Student: The site on this target is mostly greasy helix surface, alanines and leucines, but an arginine and a glutamate sit in it too. A binder has to cover the nonpolar part closely without leaving those charges badly matched. The target is a glycosyltransferase family 2 protein from Roseobacteraceae, perhaps just one domain of it, and the binder is a nanobody. Here are the two sequences I'm starting from.
Target: MNWGLSATILAPAADILRFAAYHIELGAHRLYIYLDDDNPAAFNPLKDHPKVRVQTCDAAHWKKLGGRRPVKHQARQTMNATHAYHRRAEVDWLIHMDADEFTWMPTSSLCRT
Starting nanobody: QVQLVESGGGLVQAGGSLRLSCAASGRTSSIYTFGWFRQAQGKEREFVATIFVLFSAEYYTNSVKGRFTISRDDATNTVYLQMNSLKPEDTAIYYCAAALLSAYGGYEEPEGYNYWGQGTQVTVSS

Co-folded model of the target and the binder:
């Protein structure tokens, strides 16, 4: 049974890469990473990994999802999680995760895709 | 268990170059990140550079950007630090470090690394 995760992340590039590597090593089949700022130092290494689906949450991203960037962090996370859920992920289960609390106790929810 | 052995240190004149090597042996397949740190006499150990194994990513402290290059040879599990345009301020013991994914702390902190070499001295004369 394959699993993946989605996360909206505002963090230094190296922390994002460590987060991604950690979950790939745990056996994640796909990682849907939404970069909450312009972060080419994270984007460029991530875009080339076959298990990672990374995108930058720029103005075009928000226009597609609802018109403008939400002011509240939780609203941005929720919109991106919903977007990831509807992408017909290549996984049986999708975990939505808050990367700022990257520990053994994620605040994400588990859902079947 | 991972062992790290640095080599390539020595005495060099300002403006010169040195290439440090760090040979990793043992159970190296669990290593995610390699780093170089340095410690000048009377100072705390400070971050120099890091390289990620899984991604094509390298990071440097500001004072060495454009002068130092970290690299890794996958086949030999050897990490290099090419140091160009050396300054007397670069004089220090240089340490190689390796991190498992379980390590706490960021890549700029010694606490972020599980294994350390014994160090190699770099001395830059004016």
């Amino acid at each position: 049974m394959n699993w993946g995760l989605s996360a909206t992340i505002l963090a230094p590039a190296a922390d994002i890469l460590r987060f991604a590597a950690y979950h790939i090593e745990l056996g994640a089949h796909r990682l849907y990473i939404y970069l909450d700022d312009d972060n080419p130092a994270a984007f460029n290494p991530l875009k080339d990994h076959p298990k990672v689906r990374v995108q930058t949450c720029d103005a075009a991203h928000w226009k597609k999802l609802g018109g403008r960037r939400p002011v509240k962090h939780q609203a941005r996370q929720t919109m991106n999680a919903t977007h990831a859920y509807h992408r017909r992920a290549e996984v049986d289960w999708l975990i939505h995760m808050d990367a700022d609390e990257f520990t053994w106790m994620p605040t994400s929810s588990l859902c079947r895709t | 268990q991972v062992q790290l052995v640095e080599s390539g240190g020595g005495l060099v004149q300002a403006g010169g170059s040195l290439r440090l090597s760090c040979a990793a042996s043992g159970r190296t397949s669990s290593i995610y990140t390699f780093g170089w740190f340095r410690q000048a006499q009377g100072k705390e150990r400070e971050f120099v550079a890091t390289i990620f194994v899984l991604f094509s990513a390298e990071y440097y402290t500001n004072s060495v950007k454009g002068r130092f290059t970290i690299s890794r040879d996958d086949a030999t599990n050897t990490v290099y630090l090419q140091m160009n345009s050396l300054k007397p301020e670069d004089t220090a013991i240089y340490y190689c470090a390796a991190a498992l994914l379980s390590a706490y702390g960021g890549y700029e902190e010694p606490e972020g690394y599980n294994y350390w070499g014994q160090g190699t001295q770099v001395t830059v004369s004016s």
How does the nanobody meet that surface?

Tutor: Mainly through CDR2. The binder's Phe52 and Tyr59 lie against the target's Ala14 and Leu17, while its Phe55 fills a wider pocket formed by Leu17, Ala20, Ala21, Pro45, Leu46 and His49. Binder Leu54 reaches Ala21, Ile24 and His49, and Ala57 touches Pro45. From CDR1, Tyr32 covers Arg18 and Ala21. In CDR3, Leu101 contacts Ala21, Tyr22 and Glu25, Tyr107 meets Ala14, and the backbones of Ala103 and Gly105 hydrogen-bond to Arg18. Residues are counted straight along each chain, not by an antibody scheme. No measured affinities support any of this: the structures and the binding outcomes alike are computed.

Student: Take p.Leu54Phe + p.Leu101Met first. Both swap one nonpolar side chain for another, so what happens?

Tutor: The mutant is predicted to bind more weakly than the starting design, which stays the running best. Leu54 and Leu101 both touch the target's Ala21, with Leu54 also on Ile24 and His49 and Leu101 on Tyr22 and Glu25. Neither replacement settles into a reliable modelled position, so the contacts can't explain the loss, and nothing shows which mutation is responsible.

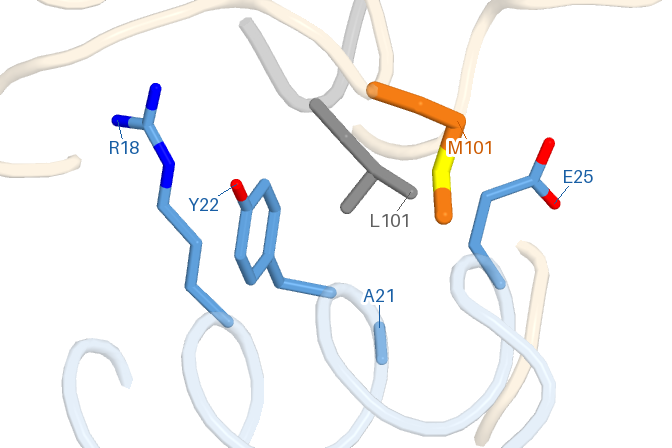
p.Leu101Met in close-up, old side chain gray and new one orange, with the target's Arg18, Ala21, Tyr22 and Glu25 in blue. In every panel, a dashed line is a polar contact in that particular model; the discussion ignores those that don't recur across predictions.

Student: What about p.Ala103Pro in CDR3, where the alanine offers little beyond its backbone?

Tutor: Predicted binding is improved, and Pro103 is carried forward. Ala103 had only its backbone hydrogen bond to the target's Arg18. That bond is absent from this model, but the proline now lies against Tyr22, and binder Tyr32 gains contact with Glu25. A likely reason is that proline's larger nonpolar surface suits the tyrosine.

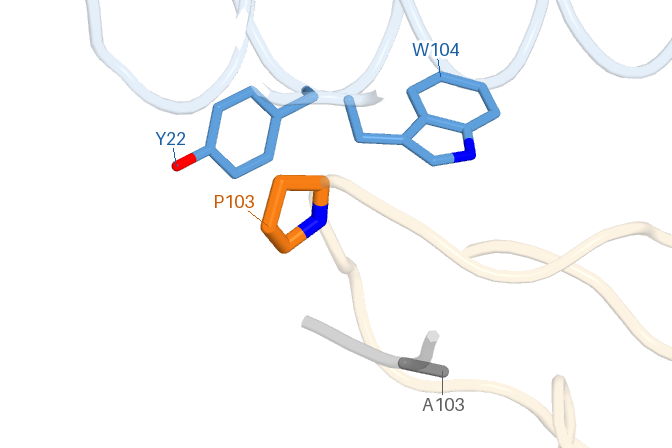
p.Ala103Pro, with the old binder laid onto the new pose and the target's Tyr22 and Trp104 drawn.

Student: Next, p.Tyr59Val in CDR2. Does this position need an aromatic ring?

Tutor: By the model, this mutant is less likely to bind, so Tyr59 stays. In the running best, Tyr59 covers the target's Ala13, Ala14 and Leu17, and its side chain hydrogen-bonds to the backbone of Ala41. Val59 only grazes Ala14. Valine is probably too small to cover the same surface, and it can't form the hydrogen bond.

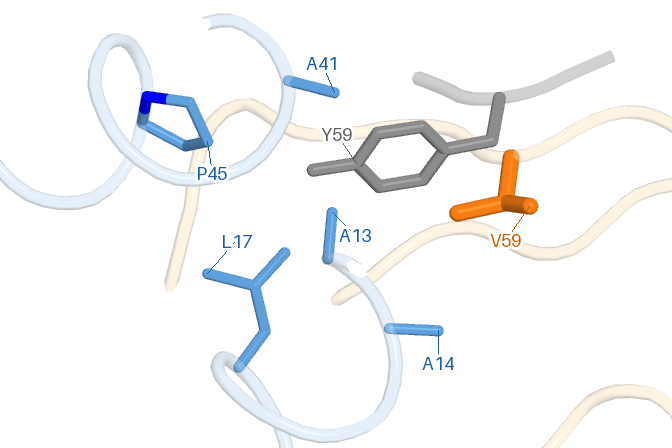
p.Tyr59Val in close-up, with the target's Ala13, Ala14, Leu17, Ala41 and Pro45.

Student: Then p.Leu101Val + p.Gly112Ser, both in CDR3. Leu101 is at the interface, but is Gly112?

Tutor: Gly112 is not; it has no steady contact with the target, and neither does Ser112. Still, the pair is predicted to bind better, and both mutations join the running best. Val101 keeps all of leucine's partners: Ala21, Tyr22 and Glu25. Elsewhere, the backbone of Pro103 now hydrogen-bonds to Arg18, and Tyr32 moves from Glu25 to Arg18, giving up a hydrogen bond to that glutamate. Tyr59 loses Ala13. The regained backbone bond may help, but the two mutations were never separated, so neither can take the credit.

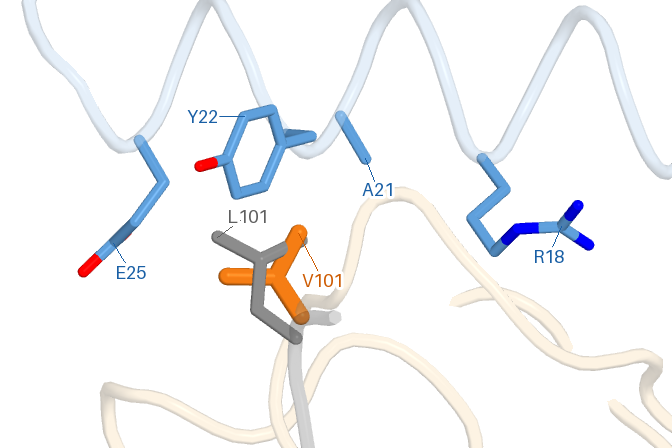
p.Leu101Val in close-up, with the target's Arg18, Ala21, Tyr22 and Glu25.

Student: Phe52 sits on Ala14 and Leu17. Could a smaller nonpolar residue do the job, as in p.Phe52Leu?

Tutor: The change is computed to be unfavorable, and Phe52 is kept. Leu52 still touches Leu17 but loses Ala14. Tyr32 gains a side-chain hydrogen bond to the backbone of Arg18, which evidently doesn't make up for it. The simplest inference is that leucine has too little surface to span both target residues.

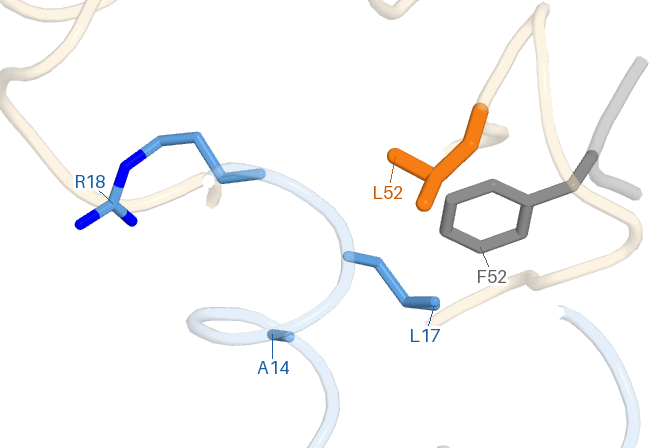
p.Phe52Leu in close-up, with the target's Ala14, Leu17 and Arg18.

Student: Back at position 59, p.Tyr59Arg brings length and a positive charge. How does that fare?

Tutor: It is predicted to bind much more weakly, and the running best is unchanged. Tyr59 now rests on Ala14, and Arg59 finds no dependable position in its place. A charged side chain probably gains little beside alanine and leucine, where it would have to shed water.

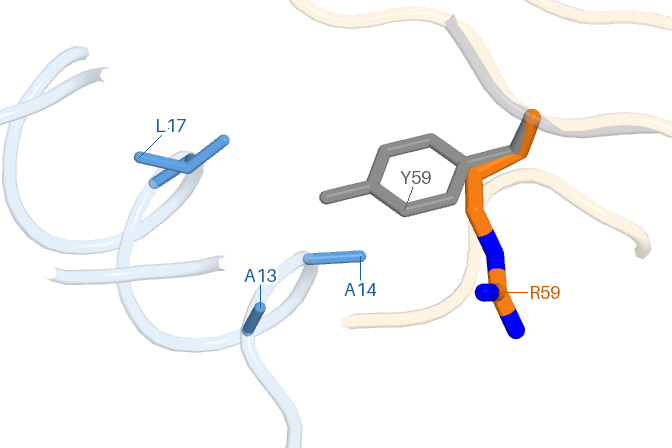
p.Tyr59Arg, laid onto the earlier design's pose, with the target's Ala13, Ala14 and Leu17.

Student: And p.Tyr59Met, which is long but uncharged?

Tutor: Predicted binding is reduced, though not as severely as with arginine, and Tyr59 remains. Met59 keeps the contact with Ala14, so that contact alone isn't enough. Methionine is nonpolar but lacks the broad aromatic ring, which may be what counts here.

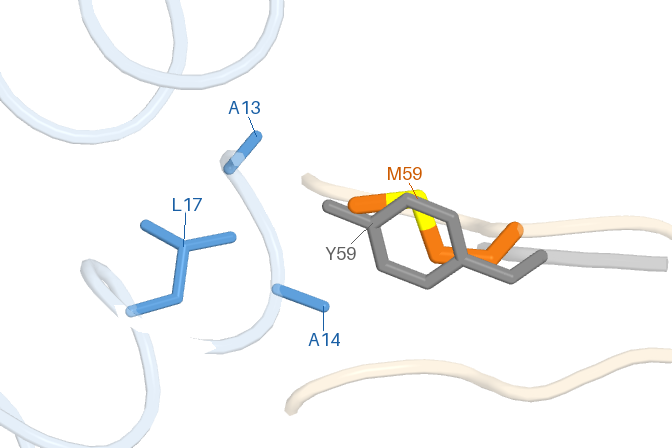
p.Tyr59Met in close-up, with the target's Ala13, Ala14 and Leu17.

Student: Ser102 has only faint contact with Arg18 and Tyr22. Would p.Ser102Tyr make more of it?

Tutor: This mutant is far less likely to bind, by the model, so Ser102 stays. On paper it gains contacts: the backbone of Tyr102 hydrogen-bonds to Arg18, and binder Tyr104 reaches the target's Pro106. Those gains don't explain the result. Perhaps the large side chain is hard to accommodate next to Val101 and Pro103, both of which touch the target.

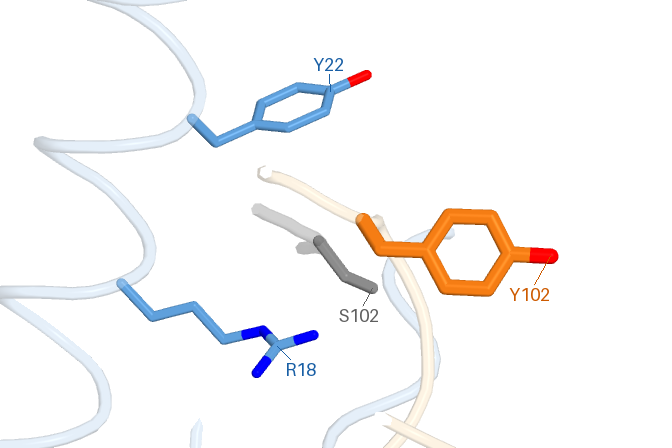
p.Ser102Tyr in close-up, with the target's Arg18 and Tyr22.

Student: p.Ser56Asn is a gentler change, from one small polar residue to a slightly larger one. Does it matter?

Tutor: It is predicted to bind worse, and Ser56 is retained. Both serine and asparagine only brush the target's Pro45, so the contacts offer no explanation.

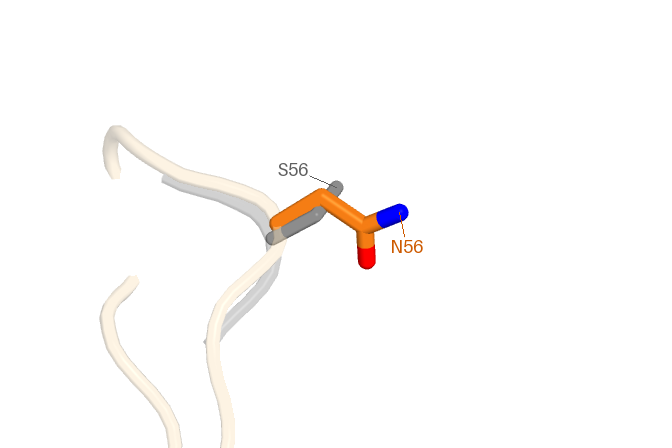
p.Ser56Asn in close-up, with no target residue close enough to be drawn.

Student: Gly106 has no steady contact at all. Does p.Gly106Gln add something useful?

Tutor: Predicted binding is essentially unchanged, so the mutation isn't carried forward. Gln106 does form a new hydrogen bond to the target's Asp15, a sensible polar pairing. Its benefit may be offset by the cost of taking both groups out of water.

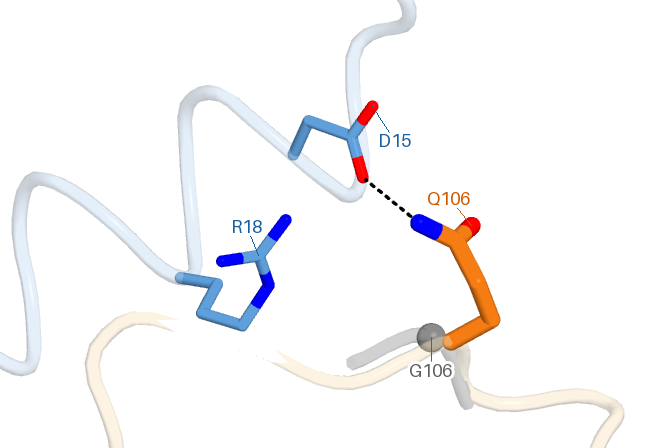
p.Gly106Gln in close-up, with the target's Asp15 and Arg18.

Student: Now p.Phe55Leu + p.Pro103Tyr, which touches the big CDR2 pocket and the CDR3 proline together. What does the model say?

Tutor: The pair is computed to be strongly unfavorable, and the running best keeps Phe55 and Pro103. Phe55 fills the pocket from Leu17 across to His49, while Pro103 lies on Tyr22 and hydrogen-bonds to Arg18 through its backbone. Neither new side chain has a trustworthy modelled position. Leucine would fill less of the pocket, but the damage can't be assigned to either mutation.

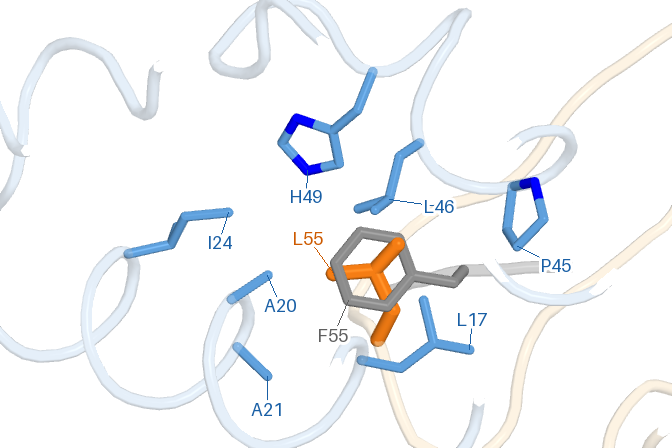
p.Phe55Leu in close-up, with the target's Leu17, Ala20, Ala21, Ile24, Pro45, Leu46 and His49.

Student: What if position 59 becomes small and polar, with p.Tyr59Asn?

Tutor: The model expects much weaker binding, and Tyr59 holds its place. Asn59 has no steady contact with the target, so Ala14 loses its partner. Asparagine is both smaller and more polar than tyrosine, a poor match for this nonpolar patch.

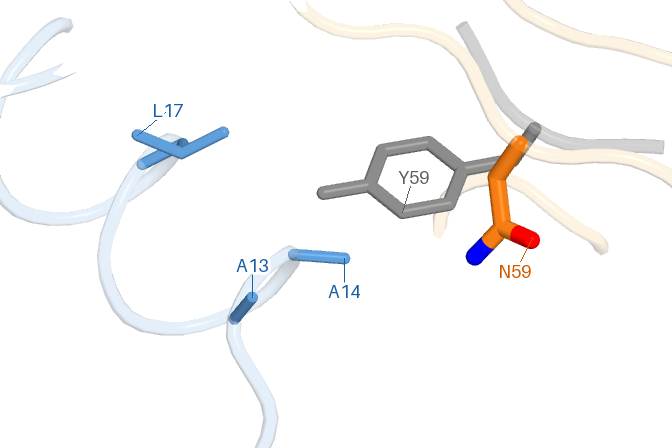
p.Tyr59Asn in close-up, with the target's Ala13, Ala14 and Leu17.

Student: p.Pro103Thr tests the proline by itself. Can threonine stand in?

Tutor: Not according to the prediction, which has this mutant binding more weakly; Pro103 stays. Thr103 merely skims Arg18, losing both the backbone hydrogen bond and the contact with Tyr22. Threonine's hydroxyl makes it more polar, which probably suits Tyr22 less well.

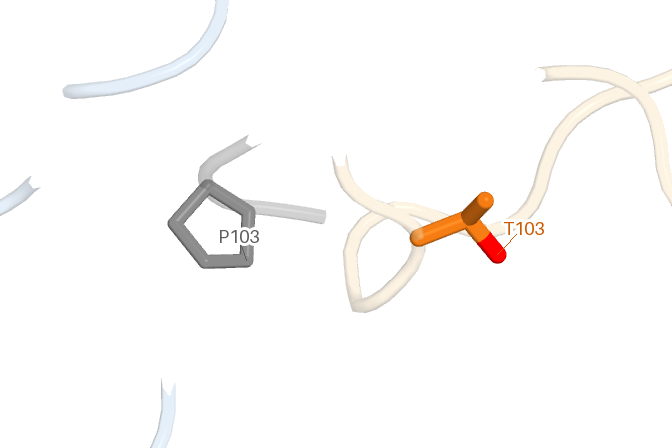
p.Pro103Thr, with the old binder laid onto the new pose and no target residue close enough to be drawn.

Student: In CDR1, Ser30 lies near the target's Glu25. What does p.Ser30Gly do, given that it removes the side chain?

Tutor: The mutant is predicted to bind more tightly, and Gly30 enters the running best. Serine and glycine both have only slight contact with Glu25, so the contacts don't account for the gain.

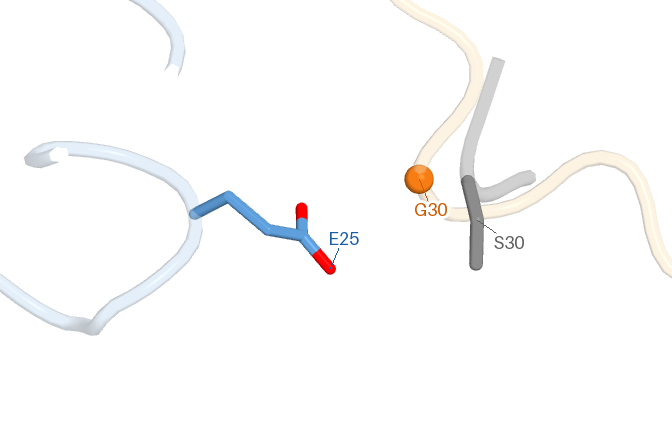
p.Ser30Gly in close-up, with the target's Glu25.

Student: Also in CDR1, p.Tyr32Leu trades an aromatic residue on Arg18 and Ala21 for a smaller one. Is that a loss, as at position 59?

Tutor: No, it is more likely to bind, by the model, and Leu32 is carried forward. This comes despite fewer contacts: Leu32 keeps Arg18 but not Ala21, and Val101 also lets go of Ala21. The contacts leave the improvement unexplained, but they do show that tyrosine isn't essential here.

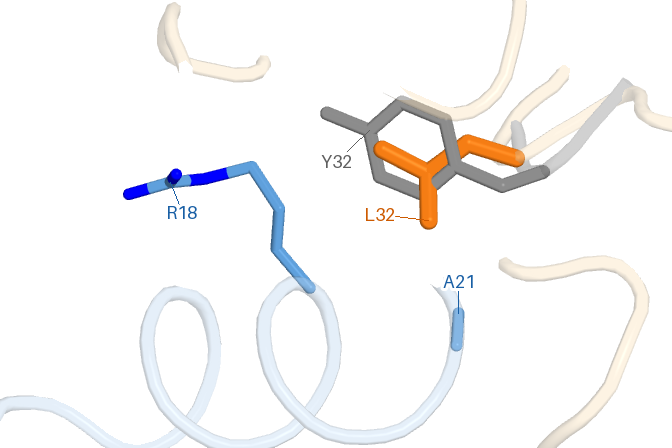
p.Tyr32Leu in close-up, with the target's Arg18 and Ala21.

Student: Position 52 again: p.Phe52Glu puts a negative charge not far from Arg18. Could that pay off?

Tutor: It is predicted to bind far worse, so Phe52 remains. Phe52 covers Ala14 and Leu17, while Glu52 has no reliable position. The likely problem is a charge placed where the target offers nonpolar surface.

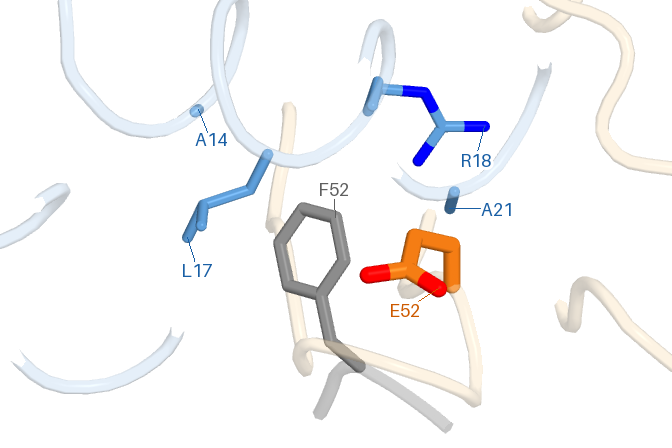
p.Phe52Glu in close-up, with the target's Ala14, Leu17, Arg18 and Ala21.

Student: Where does that leave the design?

Tutor: The overall best carries p.Ser30Gly, p.Tyr32Leu, p.Leu101Val, p.Ala103Pro and p.Gly112Ser, and is predicted to bind far better than the start.
Final nanobody: QVQLVESGGGLVQAGGSLRLSCAASGRTSGILTFGWFRQAQGKEREFVATIFVLFSAEYYTNSVKGRFTISRDDATNTVYLQMNSLKPEDTAIYYCAAALVSPYGGYEEPESYNYWGQGTQVTVSS

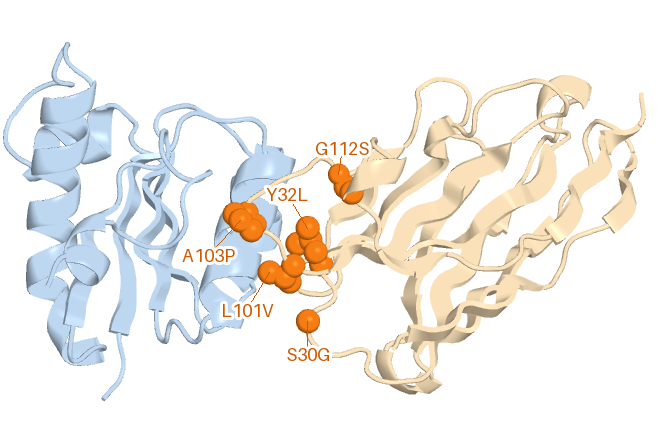
The whole final complex, target pale blue and binder pale orange, with the side chains that differ from the start as orange spheres.

Student: So what does this target want from a binder?

Tutor: The predictions favor a broad nonpolar CDR2 surface. Keep Phe52 on Ala14 and Leu17, since leucine is worse there and glutamate much worse. Keep Tyr59 on Ala14: valine and methionine lose ground, and arginine and asparagine lose far more. Phe55 in its large pocket and Leu54 on Ala21 and Ile24 look worth keeping, but they were changed only alongside other residues, so the evidence is weaker.

In CDR3, the predictions favor proline at 103, lying on Tyr22 with its backbone bonded to Arg18; alanine and threonine both do worse. Valine at 101 keeps contact with Tyr22 and Glu25, though its value can't be separated from that of Ser112. Avoid tyrosine at 102. In CDR1, glycine at 30 and leucine at 32 are favored, for reasons the contacts don't reveal. Above all, avoid polar or charged side chains over Ala14 and Leu17, and don't count on an added contact to improve binding: Gln106 gains a hydrogen bond with no predicted benefit.